Client: A tyrosine in a surface loop marks this site on a putative bacterial 3-methyladenine DNA glycosylase.

The target sequence is: MRTIGRTFFERPTVDVARGLLGKILVHGRCSGTIVETEAYLGLADGAAHASRGITERTRVIFGPPGHAYVYLIYGMHECLNLVAEPDGVPGCVLIRALEPLSGVGEMHNRRPGARLDKNLCSGPGKLTRAMGITRAQNGVDITRGDLVVRDPLCNARIEIEVTPRIGIRHCADWPLRFLIKGNPCVSVSRAAR

The starting minibinder, 80 residues long, is: MEQKFSDEFLDSMEDLIQLMEDYSPPTEDEIKIMEKVLARGPKDIDQFFEFLVEYLEENGLDFENYPFLKALYKHYKKNR

The predicted pose of the binder on its target:
């Protein structure tokens, strides 16, 4: 499997968000297929952290693409974002769910409440806990090292479903959530209840 | 010092929050209230809501002003 380089991430945010579906997120011995993403566009996107401009928190979004942006939400969940767009152009992609691939035993050790493999990474806070991703990874270069994205050995045909993003008030009807249609590891929603 | 929560608690909260976010996402004030309640160190979802009710009462705050938190609590009560 080949590690995805910086040029993949230099593309428009939506193209990165769609293109990440089916790629493999790797952290150490753990890996999973990316099955759900959300695009957060730059200054025009009121739901994006970057819409407030450069702060200590958002500086990474305005920097080089192919870096992790990890933050704590609601005081309880780490969310992993991958920075997109050329250096100086803000855009990032939230990773919302993975299909577990390797290190599944370690994921279960980190997530004793998950009864099934499909429940290990089926949400943005679930996947970071399973993968051992914390704010310690904030700002790291994901084109090399222990936290990377790789191409799969075989490109399975995937069908992408597009919906509005979850949990935002601004630009709430923009179709910026992307998921692999029919994948059981996609995060829980009202429709699934 | 960061709070350490059990996986079962975080799992339950993530699922419940995501369900309610589809309907009505939290305001900044509601997020701050949740953070204050979490700082009390609830051990599970039952204790989280116990602390939430206590926090609102202690501060003279009305659930009616916090639609996301109200919906969260209502759903929690329904599914007990």
């Amino acid at each position: 499997m080949r590690t995805i380089g910086r040029t993949f991430f230099e593309r428009p945010t939506v193209d990165v968000a769609r293109g990440l579906l089916g790629k493999i997120l790797v952290h150490g011995r753990c890996s999973g297929t990316i099955v759900e993403t959300e695009a957060y566009l730059g200054l025009a996107d009121g739901a994006a952290h970057a819409s407030r401009g450069i702060t200590e928190r958002t500086r990474v979004i305005f920097g080089p693409p192919g870096h992790a942006y990890v933050y704590l939400i609601y005081g309880m969940h780490e969310c992993l974002n991958l920075v997109a767009e050329p250096d100086g152009v803000p855009g990032c992609v939230l990773i919302r769910a993975l299909e577990p691939l390797s290190g599944v035993g370690e994921m279960h050790n980190r997530r004793p409440g998950a009864r099934l493999d499909k429940n290990l990474c089926s949400g943005p806070g679930k996947l970071t806990r399973a993968m051992g991703i914390t704010r310690a990874q904030n700002g790291v270069d994901i084109t090399r090292g222990d936290l990377v994205v790789r191409d799969p050995l075989c490109n399975a045909r995937i069908e992408i479903e597009v919906t509005p993003r979850i949990g935002i008030r601004h630009c709430a009807d923009w179709p910026l959530r992307f998921l692999i249609k029919g994948n059981p590891c996609v995060s829980v929603s009202r429709a699934a209840r | 010092m960061e709070q350490k929560f059990s996986d079962e608690f975080l799992d339950s909260m993530e699922d419940l929050i995501q369900l309610m976010e589809d309907y009505s996402p939290p305001t900044e004030d509601e997020i701050k209230i949740m953070e204050k309640v979490l700082a009390r160190g609830p051990k599970d979802i039952d204790q989280f809501f116990e602390f939430l009710v206590e926090y609102l009462e202690e501060n003279g705050l009305d659930f009616e002003n916090y639609p996301f938190l109200k919906a969260l609590y209502k759903h929690y009560k329904k599914n007990r």

Consultant: Every structure and outcome here is a computed prediction, untested by experiment.

Client: The first trial swaps binder residues with E2D, L19I and E35K. How does that change binding?

Consultant: It sharply erodes predicted binding. E2 and L19 have no lasting target contact, and E35 only grazes target Y74 and G75, yet the variant has no reliable placement. The contacts don't explain this, and the start remains the running best.

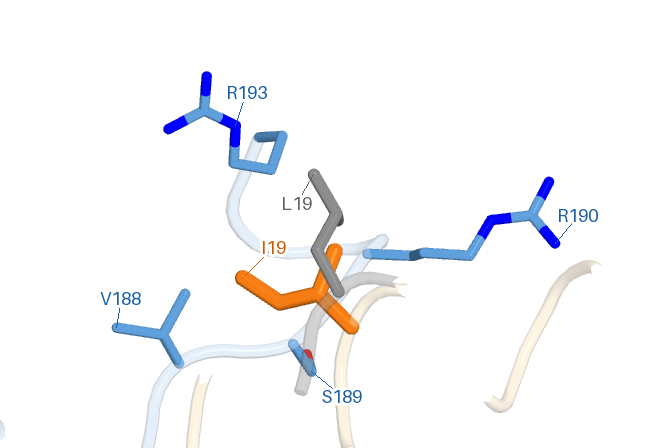
L19I is laid onto the earlier pose near target V188, S189 and R190, with the old side chain gray, the new orange and target residues blue. Here and below, any dashes link polar atoms that lie close in one sampled model; some don't hold up in repeat predictions, and the text doesn't count them.

Client: Gain, loss or no change from E14D, D22N and P25E?

Consultant: A large predicted loss. Binder E14 hydrogen-bonds to the backbone of target G125 and K126 and forms a salt bridge with R129. Aspartate may fall short, but the swaps also disturb D22, against target S189, and P25, against target G167 to R169.

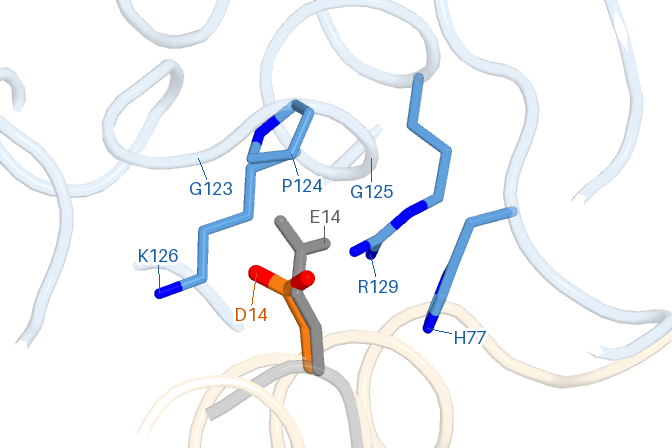
E14D is overlaid on the earlier pose beside target G125, K126 and R129.

Client: Is complex formation favoured or disfavoured by F9L?

Consultant: Strongly disfavoured, in the prediction. F9 has no steady target contact here, yet leucine leaves the pose uncertain. Perhaps the ring supports the binder's own fold.

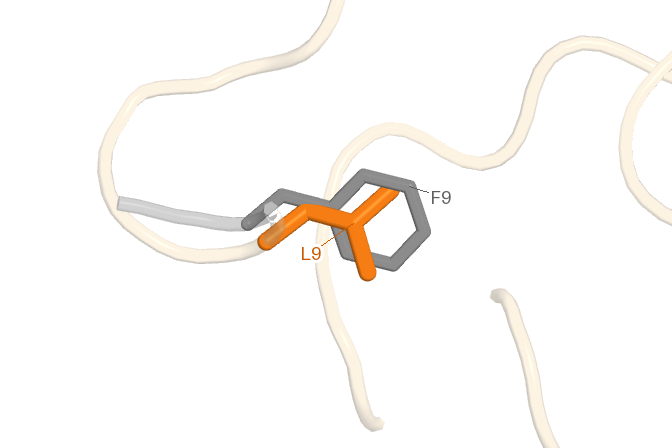
F9L is overlaid on the earlier pose, with no target residue close enough to draw.

Client: Does E21A make this a better binder?

Consultant: Yes, it is predicted to, and it becomes the running best. Glutamate hydrogen-bonds to target Y74 and rests against G167; alanine only brushes G167, while binder Q18 gains contact with target I166. That hydrogen bond may not repay the cost of confining a charged side chain.

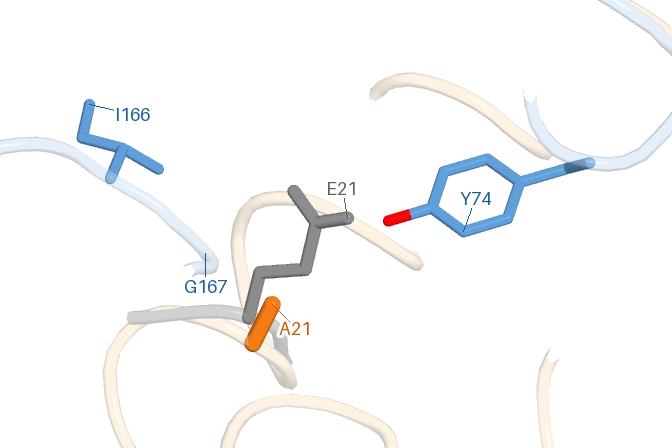
E21A is shown with target Y74, I166 and G167.

Client: Is the S12A variant likely to gain or lose affinity?

Consultant: Likely neither; predicted affinity holds. Neither side chain steadily touches the target. Binder Q18 loses its contacts with target I166, S187 and V188 at little apparent cost. The swap isn't kept.

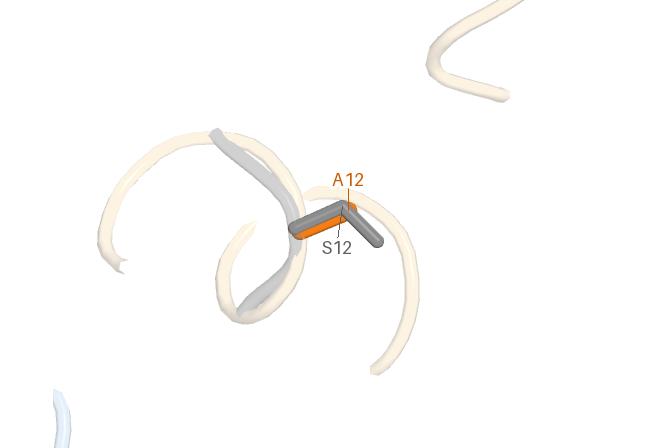
S12A is shown with no target residue close enough to draw.

Client: Is E8K likely to harm binding?

Consultant: No, it is predicted to be neutral, and isn't kept. E8 lies against target G113 and lysine lets go, so that contact looks dispensable.

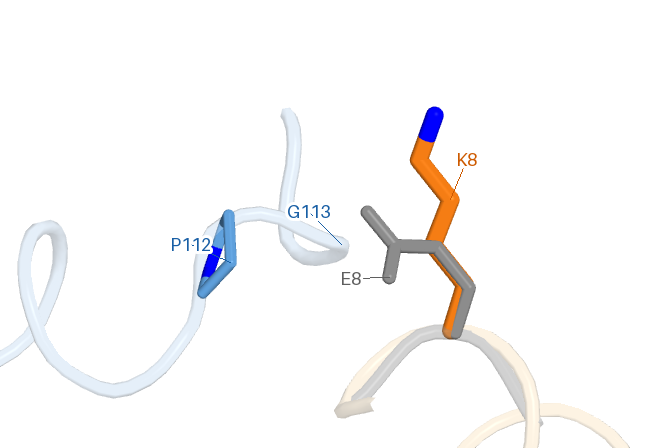
E8K is shown near target P112 and G113.

Client: What do D7Y, Y23F and L38R do to binding?

Consultant: They badly erode modelled binding, leaving no dependable pose. Tyrosine cannot replace D7's salt bridges to target R111 and R129. But Y23 touches target R190, and L38 touches target G75 and M76, so the blame can't be assigned.

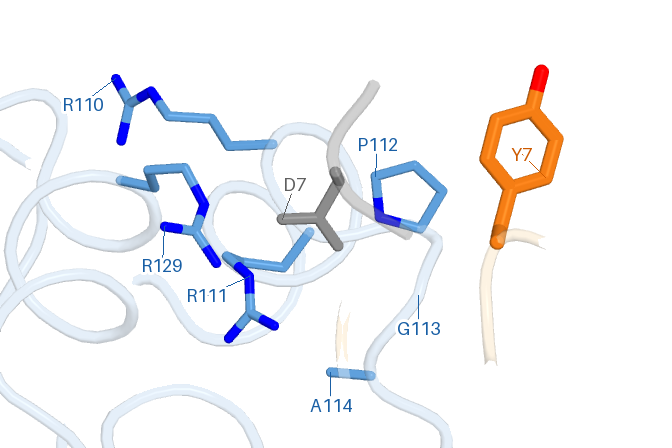
D7Y is overlaid on the earlier pose near target R111, G113 and R129.

Client: Gain, loss or no change from L10K, D22Q and E35A?

Consultant: A predicted gain, and all three join the running best. K10 keeps leucine's contact with target M76 and R129, Q22 hydrogen-bonds to target R190 in place of a salt bridge, and A35 still meets target Y74. Binder F5, I31 and L38 gain contacts along target I73 to M76, while binder Q18 and P26 lose some elsewhere. No single swap can take the credit.

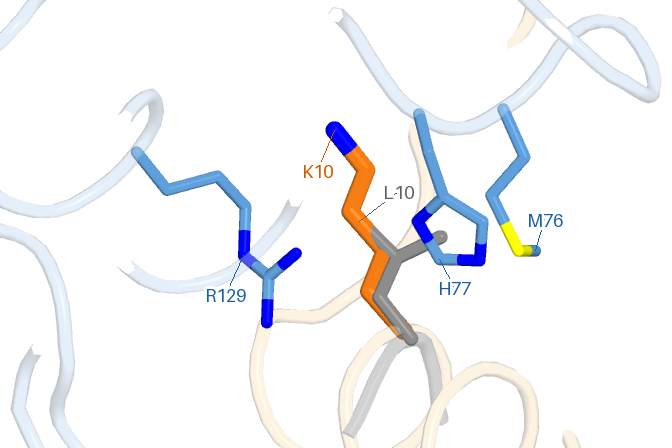
L10K is shown with target M76, H77 and R129.

Client: Does K10W favour or disfavour the complex?

Consultant: It strongly disfavours the predicted complex. Tryptophan touches more of the target, adding H77, G125, K126 and a hydrogen bond to the M76 backbone. However, binder D7 loses its salt bridge to target R111 and its hydrogen bond to G113. The bulky ring may displace interactions worth more than those it adds.

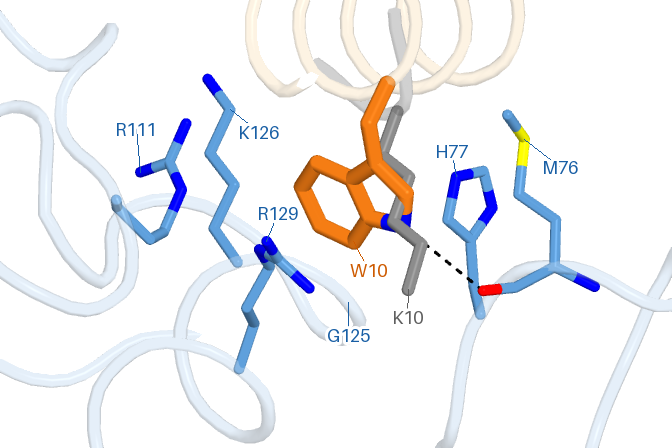
K10W is shown among target M76, H77, K126 and R129.

Client: Do F5L, D15Q and P26V make a better binder?

Consultant: No, a far worse one by prediction, with no settled pose. The swaps shrink F5 against target M76, remove the charge pairing D15 with target K126, and replace a rigid loop proline. Any of these could matter.

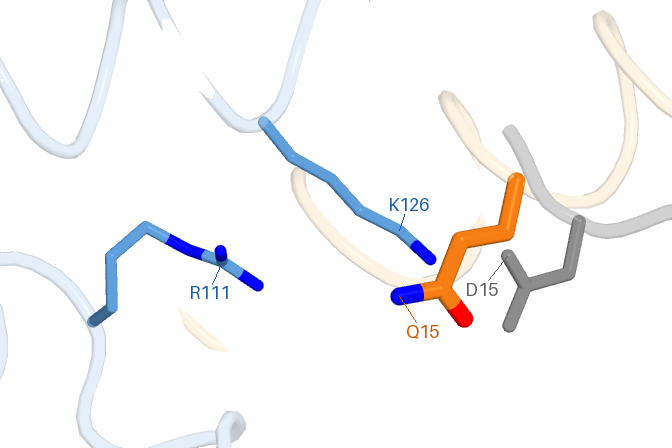
D15Q is overlaid on the earlier pose near target R111 and K126.

Client: Should A35E gain or lose affinity?

Consultant: Neither; affinity is expected to hold, so A35 stays. Both side chains rest on target Y74, although binder I31 loses target I73. This reversal suggests E35A contributes little to the earlier gain.

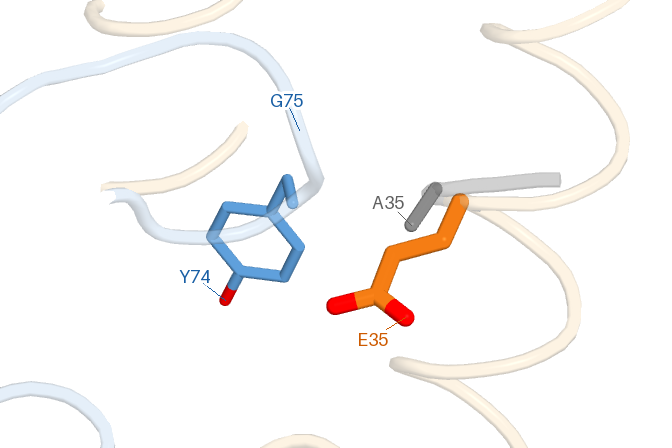
A35E is shown beside target Y74 and G75.

Client: Are E8M, E14Q and E28L likely to be harmful?

Consultant: Yes, very harmful to predicted binding. Neutralising E14 and E28 forfeits their salt bridges to target R129 and R52 respectively, and no convincing pose emerges. Since position 8 tolerates lysine, those swaps are the likelier causes.

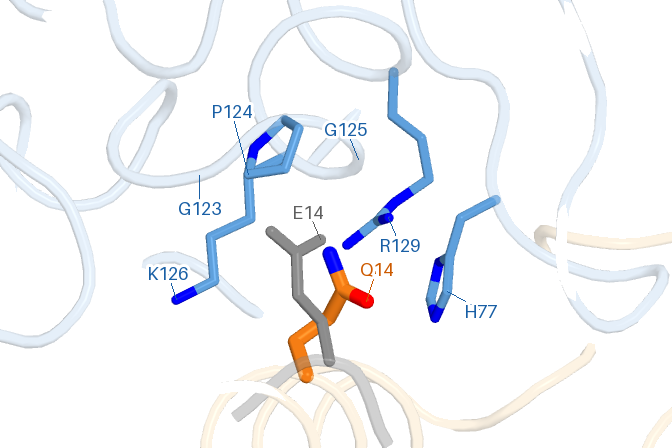
E14Q is overlaid on the earlier pose beside target G125, K126 and R129.

Client: How does L38S change binding?

Consultant: It boosts predicted binding and enters the running best. Leucine lies against target Y74 and M76; serine hydrogen-bonds to the Y74 backbone and sits against G75. Binder K10 also gains target H77. A small hydroxyl probably suits this loop's backbone better than a larger, greasy group.

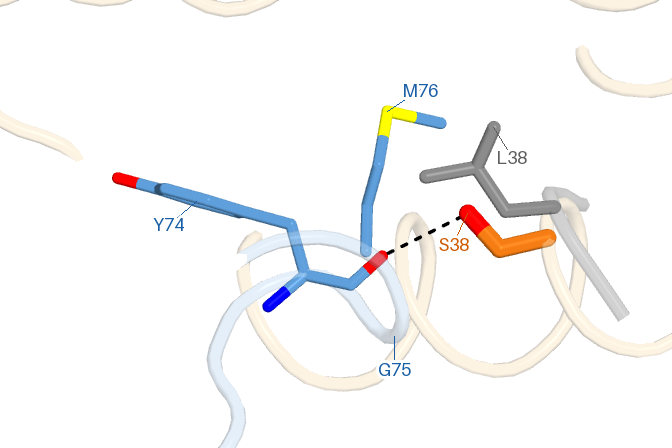
L38S is shown with target Y74, G75 and M76.

Client: Gain, loss or no change from D11G?

Consultant: A large computed loss, with no trustworthy pose. D11 forms salt bridges with target R111 and R129. Glycine removes them and may also loosen the binder's first helix.

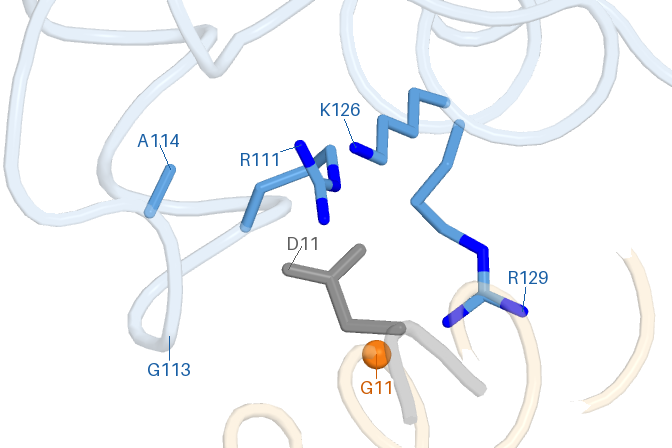
D11G is shown near target R111, K126 and R129.

Client: Is complex formation favoured by F9M, E14Y and E28M?

Consultant: It is predicted to be heavily disfavoured. F9 by now touches target M76, E28 pairs with target R52, and E14 nestles against target G123, G125 and K126. Tyrosine probably fits that niche poorly, but its effect isn't isolated.

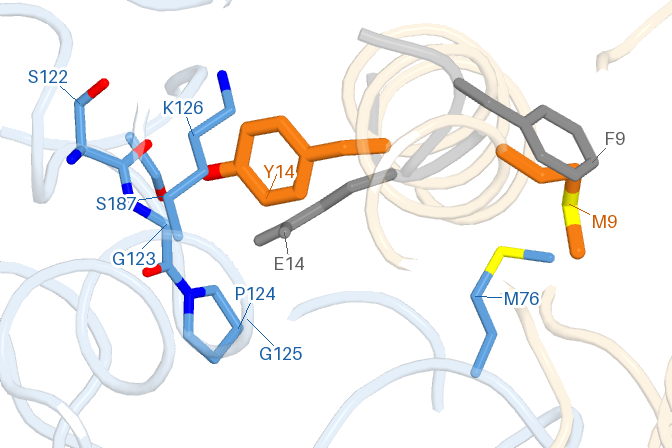
E14Y and F9M are overlaid on the earlier pose near target M76, G125 and K126.

Client: Do Q18L, Q22H and A35D improve the binder?

Consultant: No, it is modelled as far worse. D35 adds hydrogen bonds to the backbone of target Y74 and G75, but L18 cannot keep glutamine's bond to target R96, and H22 finds no lasting contact. The lost bond, or the cost of burying an acid, may outweigh the additions.

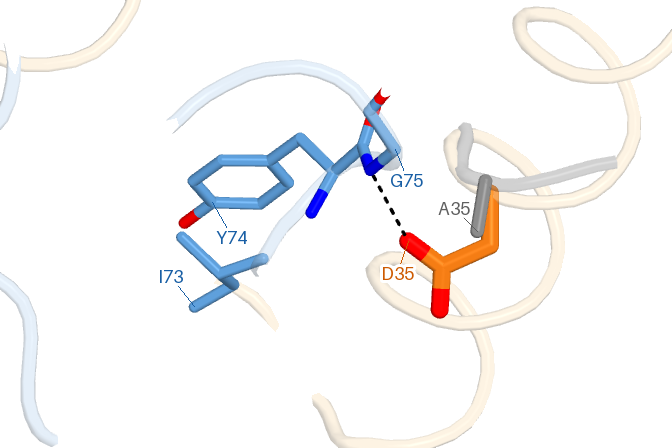
A35D is shown with target I73, Y74 and G75.

Client: Would E14N, D15W and P25W gain or lose affinity?

Consultant: They are expected to lose a great deal. The acids facing target R129 and K126 disappear, and a bulky ring replaces the proline against target G167 to R169. Without a reliable pose, new contacts can't be read.

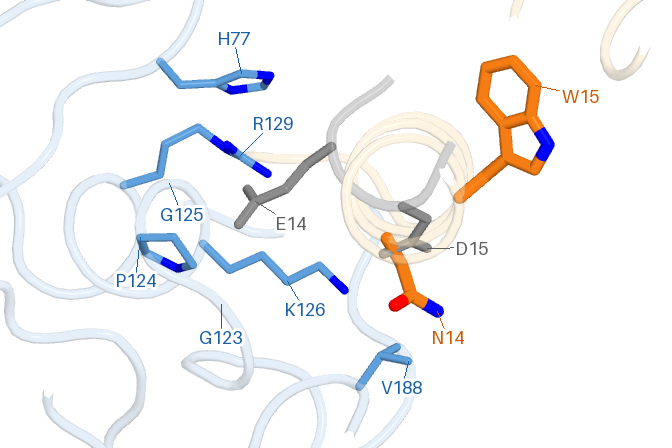
E14N and D15W are overlaid on the earlier pose near target G125, K126 and R129.

Client: Which design is best overall?

Consultant: The one carrying L10K, E21A, D22Q, E35A and L38S, predicted to bind far better than the start.

Its sequence is: MEQKFSDEFKDSMEDLIQLMAQYSPPTEDEIKIMAKVSARGPKDIDQFFEFLVEYLEENGLDFENYPFLKALYKHYKKNR

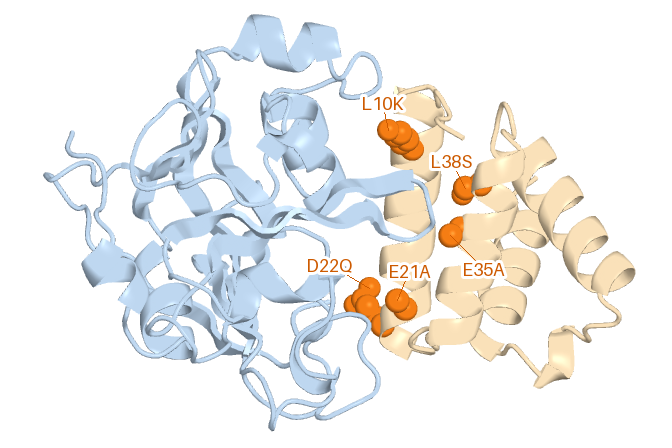
The final complex shows the target in pale blue and the binder in pale orange, with side chains that differ from the start as orange spheres.

Client: What does this target want from a binder?

Consultant: The predictions favour acids on the binder's first helix, D7, D11, E14 and D15, facing target R111, K126 and R129, with E14 also reaching the target backbone. Only D11 is swapped alone; evidence for the others comes from combined swaps.

Around target I73 to M76, they favour a nonpolar cover from binder F5, F9, M13, I17, I31 and M34, with a small hydrogen-bonding serine at 38. Alanine beats glutamate at binder position 21. At the edges, binder P25 rests on target G167 to R169, binder Q18 bonds to target R96, and binder E28 pairs with target R52.

Binder positions 8, 12 and 35 tolerate the single swaps tried. The predictions argue against stripping the arginine-facing acids, putting tryptophan at 10, or trading F9 for leucine. Extra contacts need not help, and a residue without any may still matter.